Scientist: The target is a CHAD domain-containing protein from an Acidobacteriota bacterium: MPFEPGETTQSVAIKVLLELHNQILIHEAGAIRGEIEAIHDMRVAIRRVRSALANFALCINPVIRQRARAELENLAAALGEVRDLDVMIESLQAVMIKRPVEDRVHIDALIKRLKRRRKAHHRKLLGYLAGADFAELRMESFTLGIEA

The starting antibody Fv, its heavy (HC) and light (LC) chains each numbered sequentially, is: VH: EVQLQQSGPELVQPGASVKISCKTSGYGSTLRYWHWVKQSHGKSLEWIGGINPNRLRASYKQSFKDKATLTVDKSSSTAYMELNSLTSEDSAVYYCATGPFQYWGQGTLVTVSA VL: DILLTQSPAILSVSPGERVSFSCRASQSLGLYVHWFQQRINGSPRLLIEYANILSSGIPSRFSGSGSGTDFTLTINSVESEDIADYYCQQYYTIPYTFGSGTKLEIK

Computed backbone of the complex, before any changes:
């Protein structure tokens, strides 16, 4: 994101935080549907917002920053639980394809158990995304804290 | 399970105030937001506002900012809504909800006599 | 504020019929739509979360579909106990808003 001459640190922080915030939002529908790539990308977007909040900490109202950080940590944990299972399932699927048919029964049984756990963790993520705290984070402008 | 018990019906005169309570029982969930919803006779539901007990912060629909005040007593798991300067337009059933909107109180009828 | 337009206002059907309720939003909601049932003198009852996920304890004859701006609640085979008002709600952004409702009647 190019910066213009004479731009203040506050103006730069606003532009960066607005862009990174939007990157979280564009993955919501895919994450709700349980899509592997959307959950991964949403997690990456959250890490980028957390980094920007730290990098611009002196420009941001501390109460707003602490609130956003806490909610992003909770969301990151919920997404991470699903992502970890996606990684394990993908690894096992790659191994299963390379095995003789008689070995595949045991690997397939393990994959099915992991998919059930994934469904449970995805339900927890859905509970978090439906919460008013996340709705406020979606509408909460980190940039309002910069003007204070 | 989670149950929300609201205070009983109120019959009041114009200009008065009322305070409605909503007590949560059932230990299976942590509640992050209490919502309040108005339903006038024969009409749809209207969100008034909500309050997060951990942040002591209330959000209001603009039309209710000067009408309603939301508070919470965490120790008793009870949410409150105070409605001030009542008029006949405030006559309605008022609901509390949580979880998010999975659990609803039974409603509190407020009647403002002309 | 996001406007939710429900149509029709009244549905009148016989038991066993399939019915659909429409909800249209004034802007995209993604999947952030609830559907509620409210029987006479009752509190709202959550039927559907995220436009298409059946809430716990709700009979499988209920289903939801749609995304973005157009949402549908369907009862595959109406039963007499389904007589109620049905509301959509958006929880995409504050202030949360509800549709005007559709009344289901049995002939």
């Amino acid at each position: 994101m190019p910066f213009e001459p004479g731009e203040t640190t506050q103006s730069v922080a606003i532009k960066v935080l607005l862009e990174l915030h939007n990157q979280i939002l564009i993955h919501e529908a895919g994450a709700i549907r349980g899509e592997i790539e959307a959950i991964h990308d949403m997690r990456v977007a959250i890490r980028r917002v957390r980094s920007a909040l730290a990098n611009f900490a002196l420009c941001i109202n501390p109460v707003i920053r602490q609130r956003a950080r806490a909610e992003l940590e909770n969301l990151a944990a919920a997404l991470g639980e699903v992502r970890d299972l996606d990684v394990m399932i993908e690894s096992l699927q790659a191994v299963m394809i390379k095995r003789p048919v008689e070995d595949r029964v045991h690997i397939d049984a393990l994959i099915k158990r992991l998919k059930r756990r994934r469904k449970a963790h995805h339900r927890k993520l859905l509970g978090y995304l439906a919460g008013a705290d996340f709705a406020e984070l979606r509408m909460e402008s980190f940039t309002l804290g910069i003007e204070a | 399970e989670v149950q929300l018990q609201q205070s009983g019906p109120e019959l009041v005169q114009p200009g008065a105030s009322v305070k409605i309570s909503c007590k949560t029982s059932g230990y299976g969930s942590t509640l992050r937001y209490w919502h309040w919803v108005k339903q006038s006779h024969g009409k749809s539901l209207e969100w008034i506002g909500g309050i997060n007990p951990n942040r002591l912060r209330a959000s209001y629909k603009q039309s209710f900012k000067d009408k309603a005040t939301l508070t919470v007593d965490k120790s008793s798991s009870t949410a409150y809504m105070e409605l001030n300067s009542l008029t006949s337009e405030d006559s309605a059933v008022y609901y509390c909800a949580t979880g998010p909107f999975q659990y609803w109180g039974q409603g509190t009828l407020v009647t403002v006599s002309a | 504020d996001i406007l939710l337009t429900q149509s029709p206002a009244i549905l009148s059907v016989s038991p066993g019929e399939r019915v659909s309720f429409s909800c249209r939003a004034s802007q995209s909601l993604g999947l952030y739509v609830h559907w509620f049932q409210q029987r006479i003198n009752g509190s709202p009852r959550l039927l559907i979360e995220y436009a298409n996920i059946l809430s716990s304890g709700i009979p499988s004859r209920f289903s939801g579909s749609g995304s973005g701006t157009d949402f549908t609640l369907t009862i595959n085979s109406v039963e007499s106990e389904d007589i109620a008002d049905y509301y959509c709600q958006q929880y995409y952004t504050i202030p949360y808003t509800f549709g005007s409702g559709t009344k289901l009647e049995i002939k």

All structures and binding outcomes here are computed predictions, not measurements.

The first step is HC Arg57Lys. What does it do?

Colleague: HC Arg57, in CDR-H2, forms a salt bridge with target Glu136 but lies near the like-charged Arg67. Predicted binding is weaker with lysine. It keeps the bridge and escapes Arg67, so the contacts don't explain the decline.

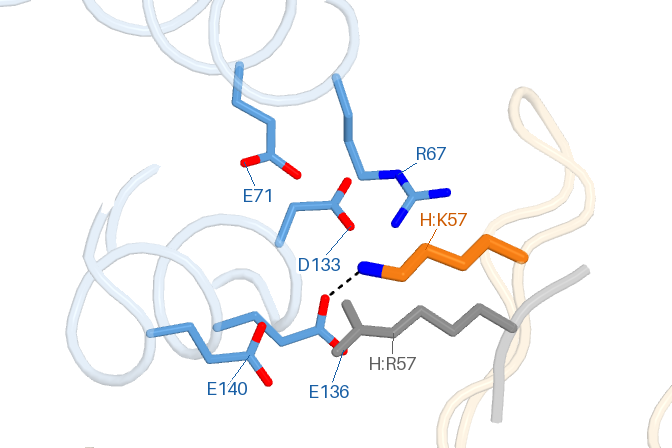
HC Arg57Lys near target Arg67, Asp133 and Glu136, with the old side chain gray, the new one orange and target residues blue. In every panel, a dashed line is a polar contact in that particular model; the text follows the consensus of the predictions, so the two can differ.

Scientist: What about LC Tyr32Gly?

Colleague: This CDR-L1 tyrosine hydrogen-bonds to target Glu28 and Arg138 and rests against both, as well as Ile32. The substitution is predicted to be severely damaging. The antibody cannot be placed reliably, probably because glycine supplies neither ring nor hydroxyl.

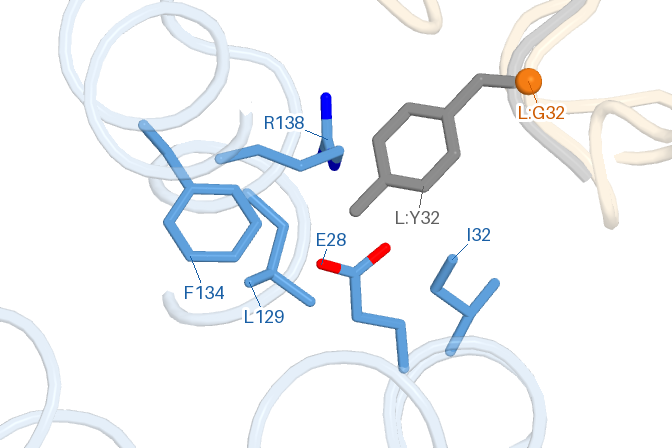
LC Tyr32Gly overlaid on the earlier pose, near target Glu28, Ile32 and Arg138.

Scientist: And LC Tyr50Met?

Colleague: In CDR-L2, Tyr50 covers target Ile32, Leu126 and Ala130 and hydrogen-bonds to the backbone of the latter two. Predicted binding is weaker, and the pose becomes uncertain. Methionine is hydrophobic too, but presumably cannot replace those hydrogen bonds.

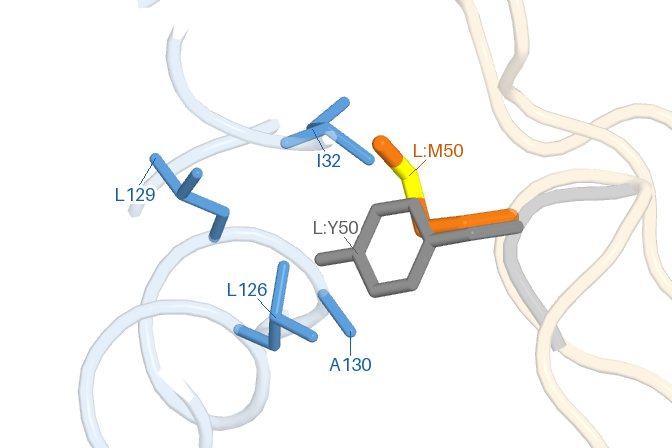
LC Tyr50Met overlaid on the earlier pose, near target Ile32, Leu126 and Ala130.

Scientist: How does HC Arg32Ile fare together with LC Ile94Leu?

Colleague: HC Arg32, in CDR-H1, grazes target Gly127 and Tyr128, while LC Ile94, in CDR-L3, leans on Glu136. Predicted binding is stronger, making this the current lead. HC Ile32 only brushes Tyr128, but LC Leu94 adds target Ala135. LC Tyr32 also reaches Leu129, and LC Thr93 hydrogen-bonds to Ala135's backbone. A snugger light-chain fit may explain it, though neither substitution can be credited alone.

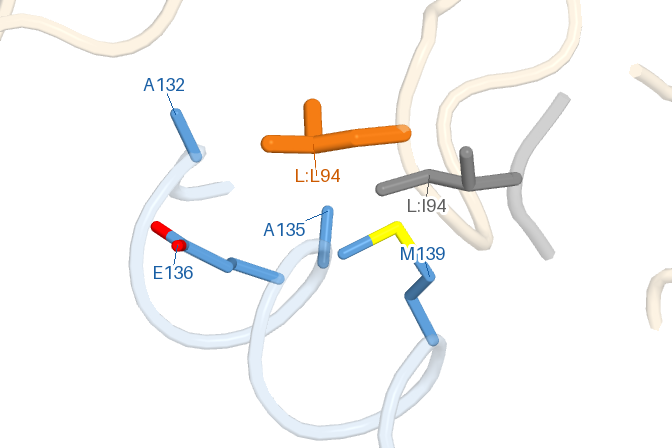
LC Ile94Leu beside target Ala132, Ala135 and Glu136.

Scientist: What happens with HC Ile32Trp and HC Arg57Trp?

Colleague: HC Ile32 skims target Tyr128, and HC Arg57 now bridges to both Asp133 and Glu136. This pair is predicted to be very damaging. HC Trp32 settles against Lys124 and Tyr128, but HC Trp57 merely brushes Arg67. HC Arg55 also loses its bridge to Glu71, and LC Tyr32 its hydrogen bond to Glu28. Removing a positive charge from the acidic patch is a plausible contributor.

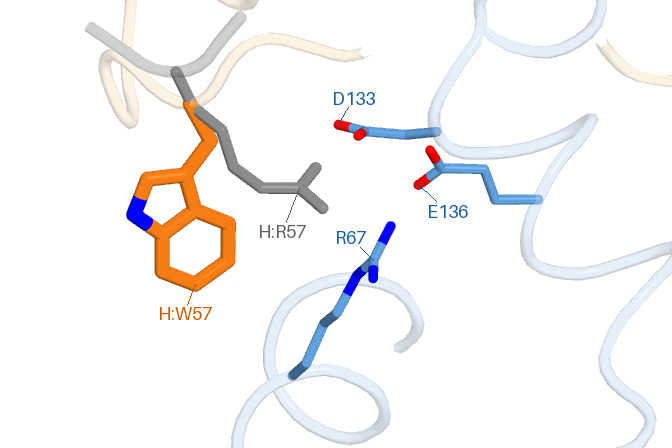
HC Arg57Trp near target Arg67, Asp133 and Glu136.

Scientist: Suppose HC Ile32Val comes with LC Tyr32Phe, Tyr50Glu and Tyr96Gln.

Colleague: Besides HC Ile32's light touch, that alters LC Tyr32 at target Glu28 and Arg138, LC Tyr50 at Ile32 and Leu126, and LC Tyr96, which hydrogen-bonds to the backbone of Ala130 and Ala132. Predicted binding is much weaker, with no dependable pose. Losing so much tyrosine contact at once may be responsible, but the blame can't be divided.

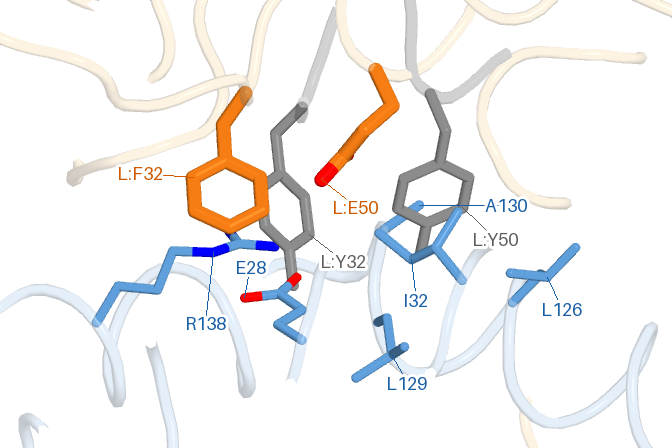
LC Tyr32Phe and Tyr50Glu near target Glu28, Ile32, Leu126 and Arg138.

Scientist: How about HC Arg57His with HC Gln102Tyr?

Colleague: HC Arg57 pairs with target Asp133 and Glu136, whereas HC Gln102, in CDR-H3, has no consistent partner. The combination is predicted to be damaging. HC Tyr102 lies against target Arg123 and hydrogen-bonds to it, but HC His57 offers only a hydrogen bond to Glu136, and LC Thr93 releases Ala135. Histidine is mostly neutral, so the lost salt bridges may outweigh the gain.

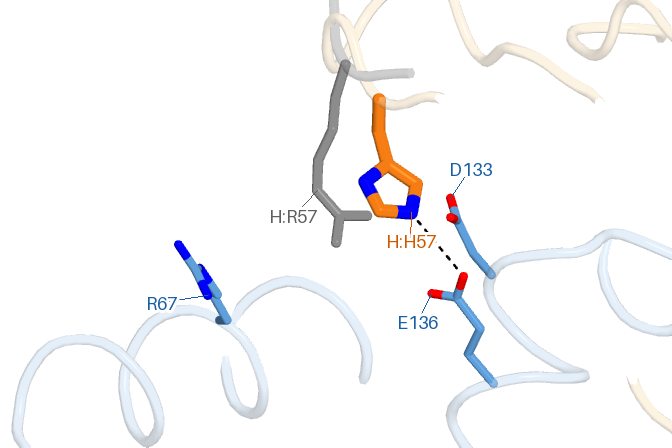
HC Arg57His near target Arg67, Asp133 and Glu136.

Scientist: What of LC Tyr32Trp, Tyr91Lys, Tyr92Arg and Tyr96Asn together?

Colleague: LC Tyr32 and Tyr92 both engage target Arg138, LC Tyr91 touches Ala130, and LC Tyr96 lies over Ala132 and Ala135. Predicted binding is far weaker, and no trustworthy arrangement emerges. Positive charges beside Arg138 and the nonpolar Ala130 could be unfavorable, though no single cause is isolated.

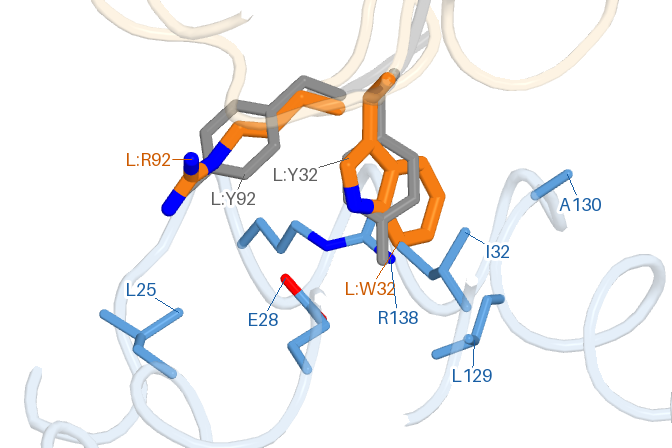
LC Tyr32Trp and Tyr92Arg overlaid on the earlier pose, near target Glu28, Ile32 and Arg138.

Scientist: And LC Tyr32Asp alone?

Colleague: The tyrosine spans target Glu28, Ile32, Leu129 and Arg138. Aspartate is predicted to be highly damaging and leaves the pose unresolved. It could in principle pair with Arg138, but it is short, would repel Glu28 and, like glycine, probably leaves the hydrophobic residues uncovered.

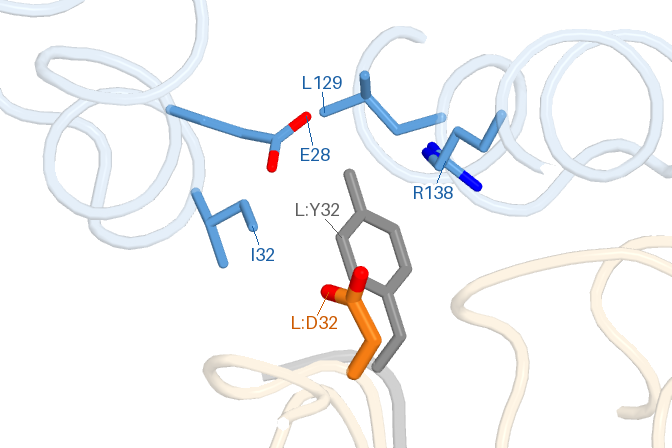
LC Tyr32Asp overlaid on the earlier pose, near target Glu28, Ile32, Leu129 and Arg138.

Scientist: What does LC Tyr96Phe do?

Colleague: This CDR-L3 tyrosine sits on target Ala132 and Ala135, with hydrogen bonds to the Ala130 and Ala132 backbone. The substitution is predicted to be tolerated, with essentially no change, so the current lead stays. Phenylalanine keeps the nonpolar contacts without those bonds, while HC Arg55 gains a bridge to Asp133 and HC Gln102 a hydrogen bond to Arg123. The hydroxyl seems dispensable.

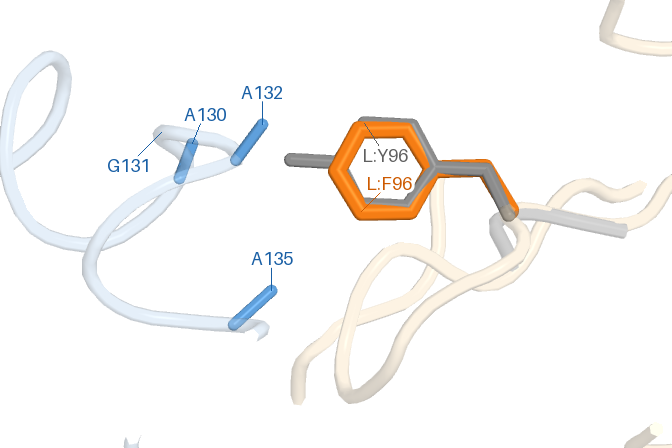
LC Tyr96Phe beside target Ala130, Ala132 and Ala135.

Scientist: Now take HC Arg57Lys and Pro100Val with LC Tyr91Thr and Tyr96Phe.

Colleague: HC Arg57 faces target Asp133 and Glu136, while HC Pro100, LC Tyr91 and LC Tyr96 converge on Ala130. The set is predicted to be advantageous and becomes the current lead. HC Lys57 adds a bridge to Glu71, HC Val100 reaches Leu126, LC Thr91 retains Ala130, and LC Phe96 spreads onto Ala130 and Gly131. Neither Lys57 nor Phe96 helps alone in earlier backgrounds, so repacking around Ala130 may be what matters.

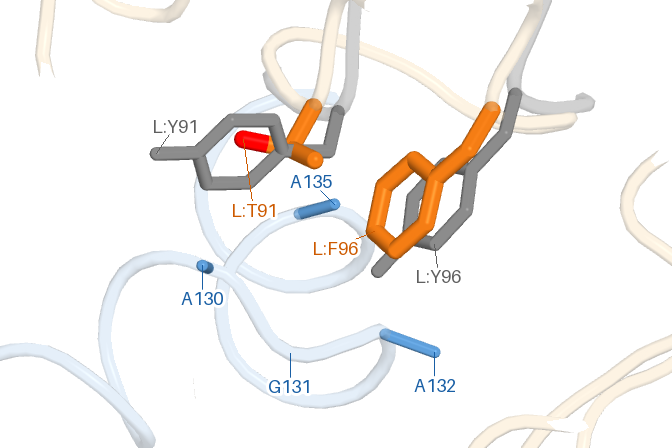
LC Tyr96Phe and Tyr91Thr around target Ala130, Gly131, Ala132 and Ala135.

Scientist: What if LC Thr91Tyr restores the original residue?

Colleague: The threonine touches target Ala130. With tyrosine back, predicted binding is much weaker. The ring still meets Ala130, but HC Val100 loses Leu126, and LC Phe96 loses Ala130 and Gly131. This isolates position 91: in this background, the smaller side chain apparently leaves room for its neighbors.

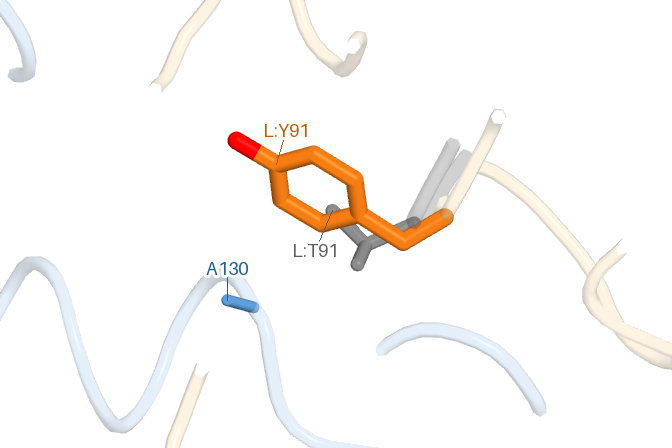
LC Thr91Tyr beside target Ala130.

Scientist: And HC Phe101Gly?

Colleague: That CDR-H3 ring only grazes target Ala130. Predicted binding is stronger without it, and this variant is now the current lead. Glycine makes no lasting contact. HC Arg55 moves against target Asn74, both it and HC Lys57 give up Glu71, and LC Leu94 leaves Ala135. These shifts don't explain the gain, though the loop may have more room to settle.

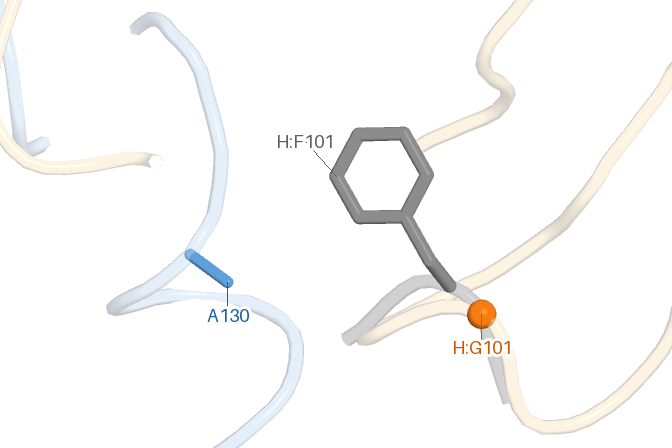
HC Phe101Gly near target Ala130.

Scientist: How do LC Tyr32Thr and Tyr50Met fare together?

Colleague: LC Tyr32 now touches target Phe134 besides its earlier partners, and LC Tyr50 still hydrogen-bonds to the Leu126 and Ala130 backbone. The pair is predicted to be damaging. LC Met50 lies against Ile32, Leu126, Leu129 and Ala130, but LC Thr32 hardly reaches Glu28, Ile32 or Arg138. Both positions lose their hydrogen bonds, which hydrophobic contact apparently doesn't make up for.

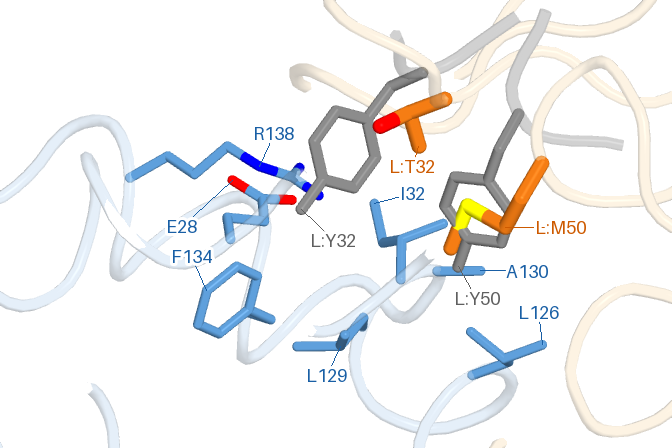
LC Tyr50Met and Tyr32Thr near target Glu28, Ile32, Leu126, Ala130 and Arg138.

Scientist: What about HC Val100Ile?

Colleague: The valine rests on target Leu126. Isoleucine makes predicted binding weaker. It touches Ala130 as well, and LC Thr93 gains Met139, while HC Arg55 loses Asn74. The contacts give no clear reason, though the extra bulk might nudge the interface.

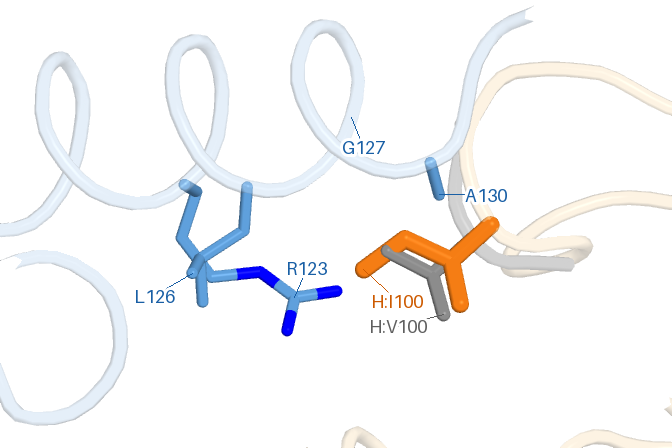
HC Val100Ile beside target Leu126 and Ala130.

Scientist: And HC Gln102Asp with LC Ser55Met?

Colleague: HC Gln102 just brushes target Arg123, and LC Ser55, in CDR-L2, has no regular partner. Both together are predicted to be tolerated, leaving things about level, and aren't carried forward. HC Asp102 forms a salt bridge with Arg123, and LC Met55 lies against it. That arginine already pairs with LC Glu49, so further partners may add little.

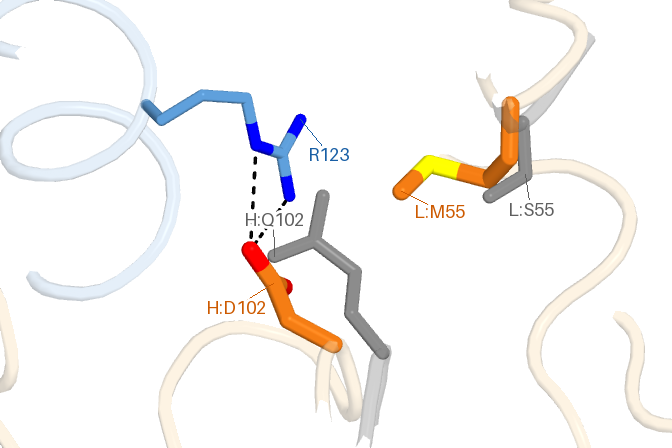
HC Gln102Asp and LC Ser55Met around target Arg123.

Scientist: What happens with LC Leu31Tyr, Tyr32Arg, Thr93Ile and Leu94Gln?

Colleague: LC Leu31 touches target Ala29, LC Tyr32 sits between Glu28 and Arg138, LC Thr93 skims Ala135, Arg138 and Met139, and LC Leu94 contacts Ala132 and Glu136. Predicted binding is far weaker, without a credible pose. Losing Tyr32 and putting a like charge beside Arg138 are suspects, but the other substitutions could contribute.

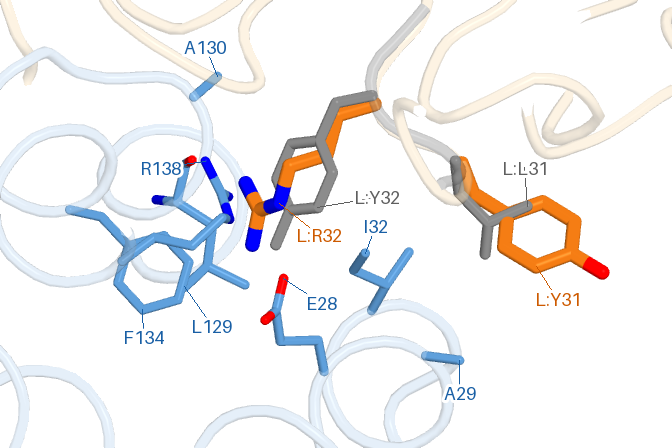
LC Tyr32Arg and Leu31Tyr overlaid on the earlier pose, near target Glu28, Ala29, Ile32 and Arg138.

Scientist: Which design comes out best overall?

Colleague: The one carrying HC Arg32Ile, Arg57Lys, Pro100Val and Phe101Gly, with LC Tyr91Thr, Ile94Leu and Tyr96Phe. Its predicted binding is far stronger than the starting antibody's, and its interface is modelled with confidence. Its sequence is: VH: EVQLQQSGPELVQPGASVKISCKTSGYGSTLIYWHWVKQSHGKSLEWIGGINPNRLKASYKQSFKDKATLTVDKSSSTAYMELNSLTSEDSAVYYCATGVGQYWGQGTLVTVSA VL: DILLTQSPAILSVSPGERVSFSCRASQSLGLYVHWFQQRINGSPRLLIEYANILSSGIPSRFSGSGSGTDFTLTINSVESEDIADYYCQQTYTLPFTFGSGTKLEIK

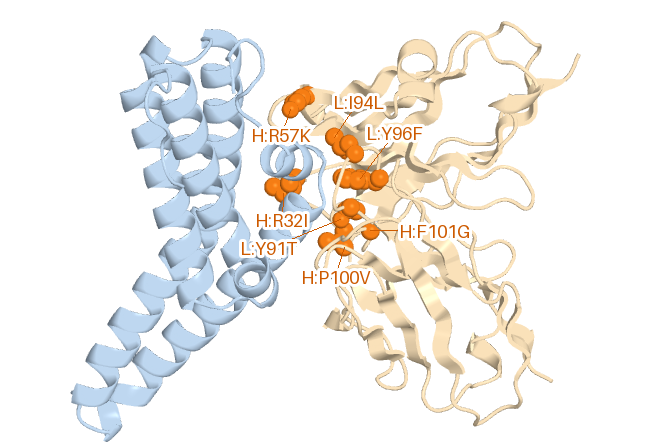
The final complex, with the target pale blue, the binder pale orange and side chains that differ from the start as orange spheres.

Scientist: So what does this target want from a binder?

Colleague: The predictions favor tyrosines at LC 32 and 50, combining hydrophobic contact with hydrogen bonds. The first engages target Glu28 and Arg138, the second the Leu126 and Ala130 backbone, and both cover target Ile32. Every variant replacing either has weaker predicted binding.

Around target Leu126 to Ala135, they favor a close fit without crowding: small threonine at LC 91, valine rather than isoleucine at HC 100, glycine at HC 101, and a ring at LC 96 that needs no hydroxyl. Aliphatic residues at HC 32 and LC 94 accompany this, though their separate value is unknown.

Target Asp133 and Glu136 appear to want a positive charge at HC 57, with arginine or lysine depending on the background. The predictions argue against giving up that charge, restoring bulk at LC 91, or expecting extra contacts with target Arg123 to pay off by themselves.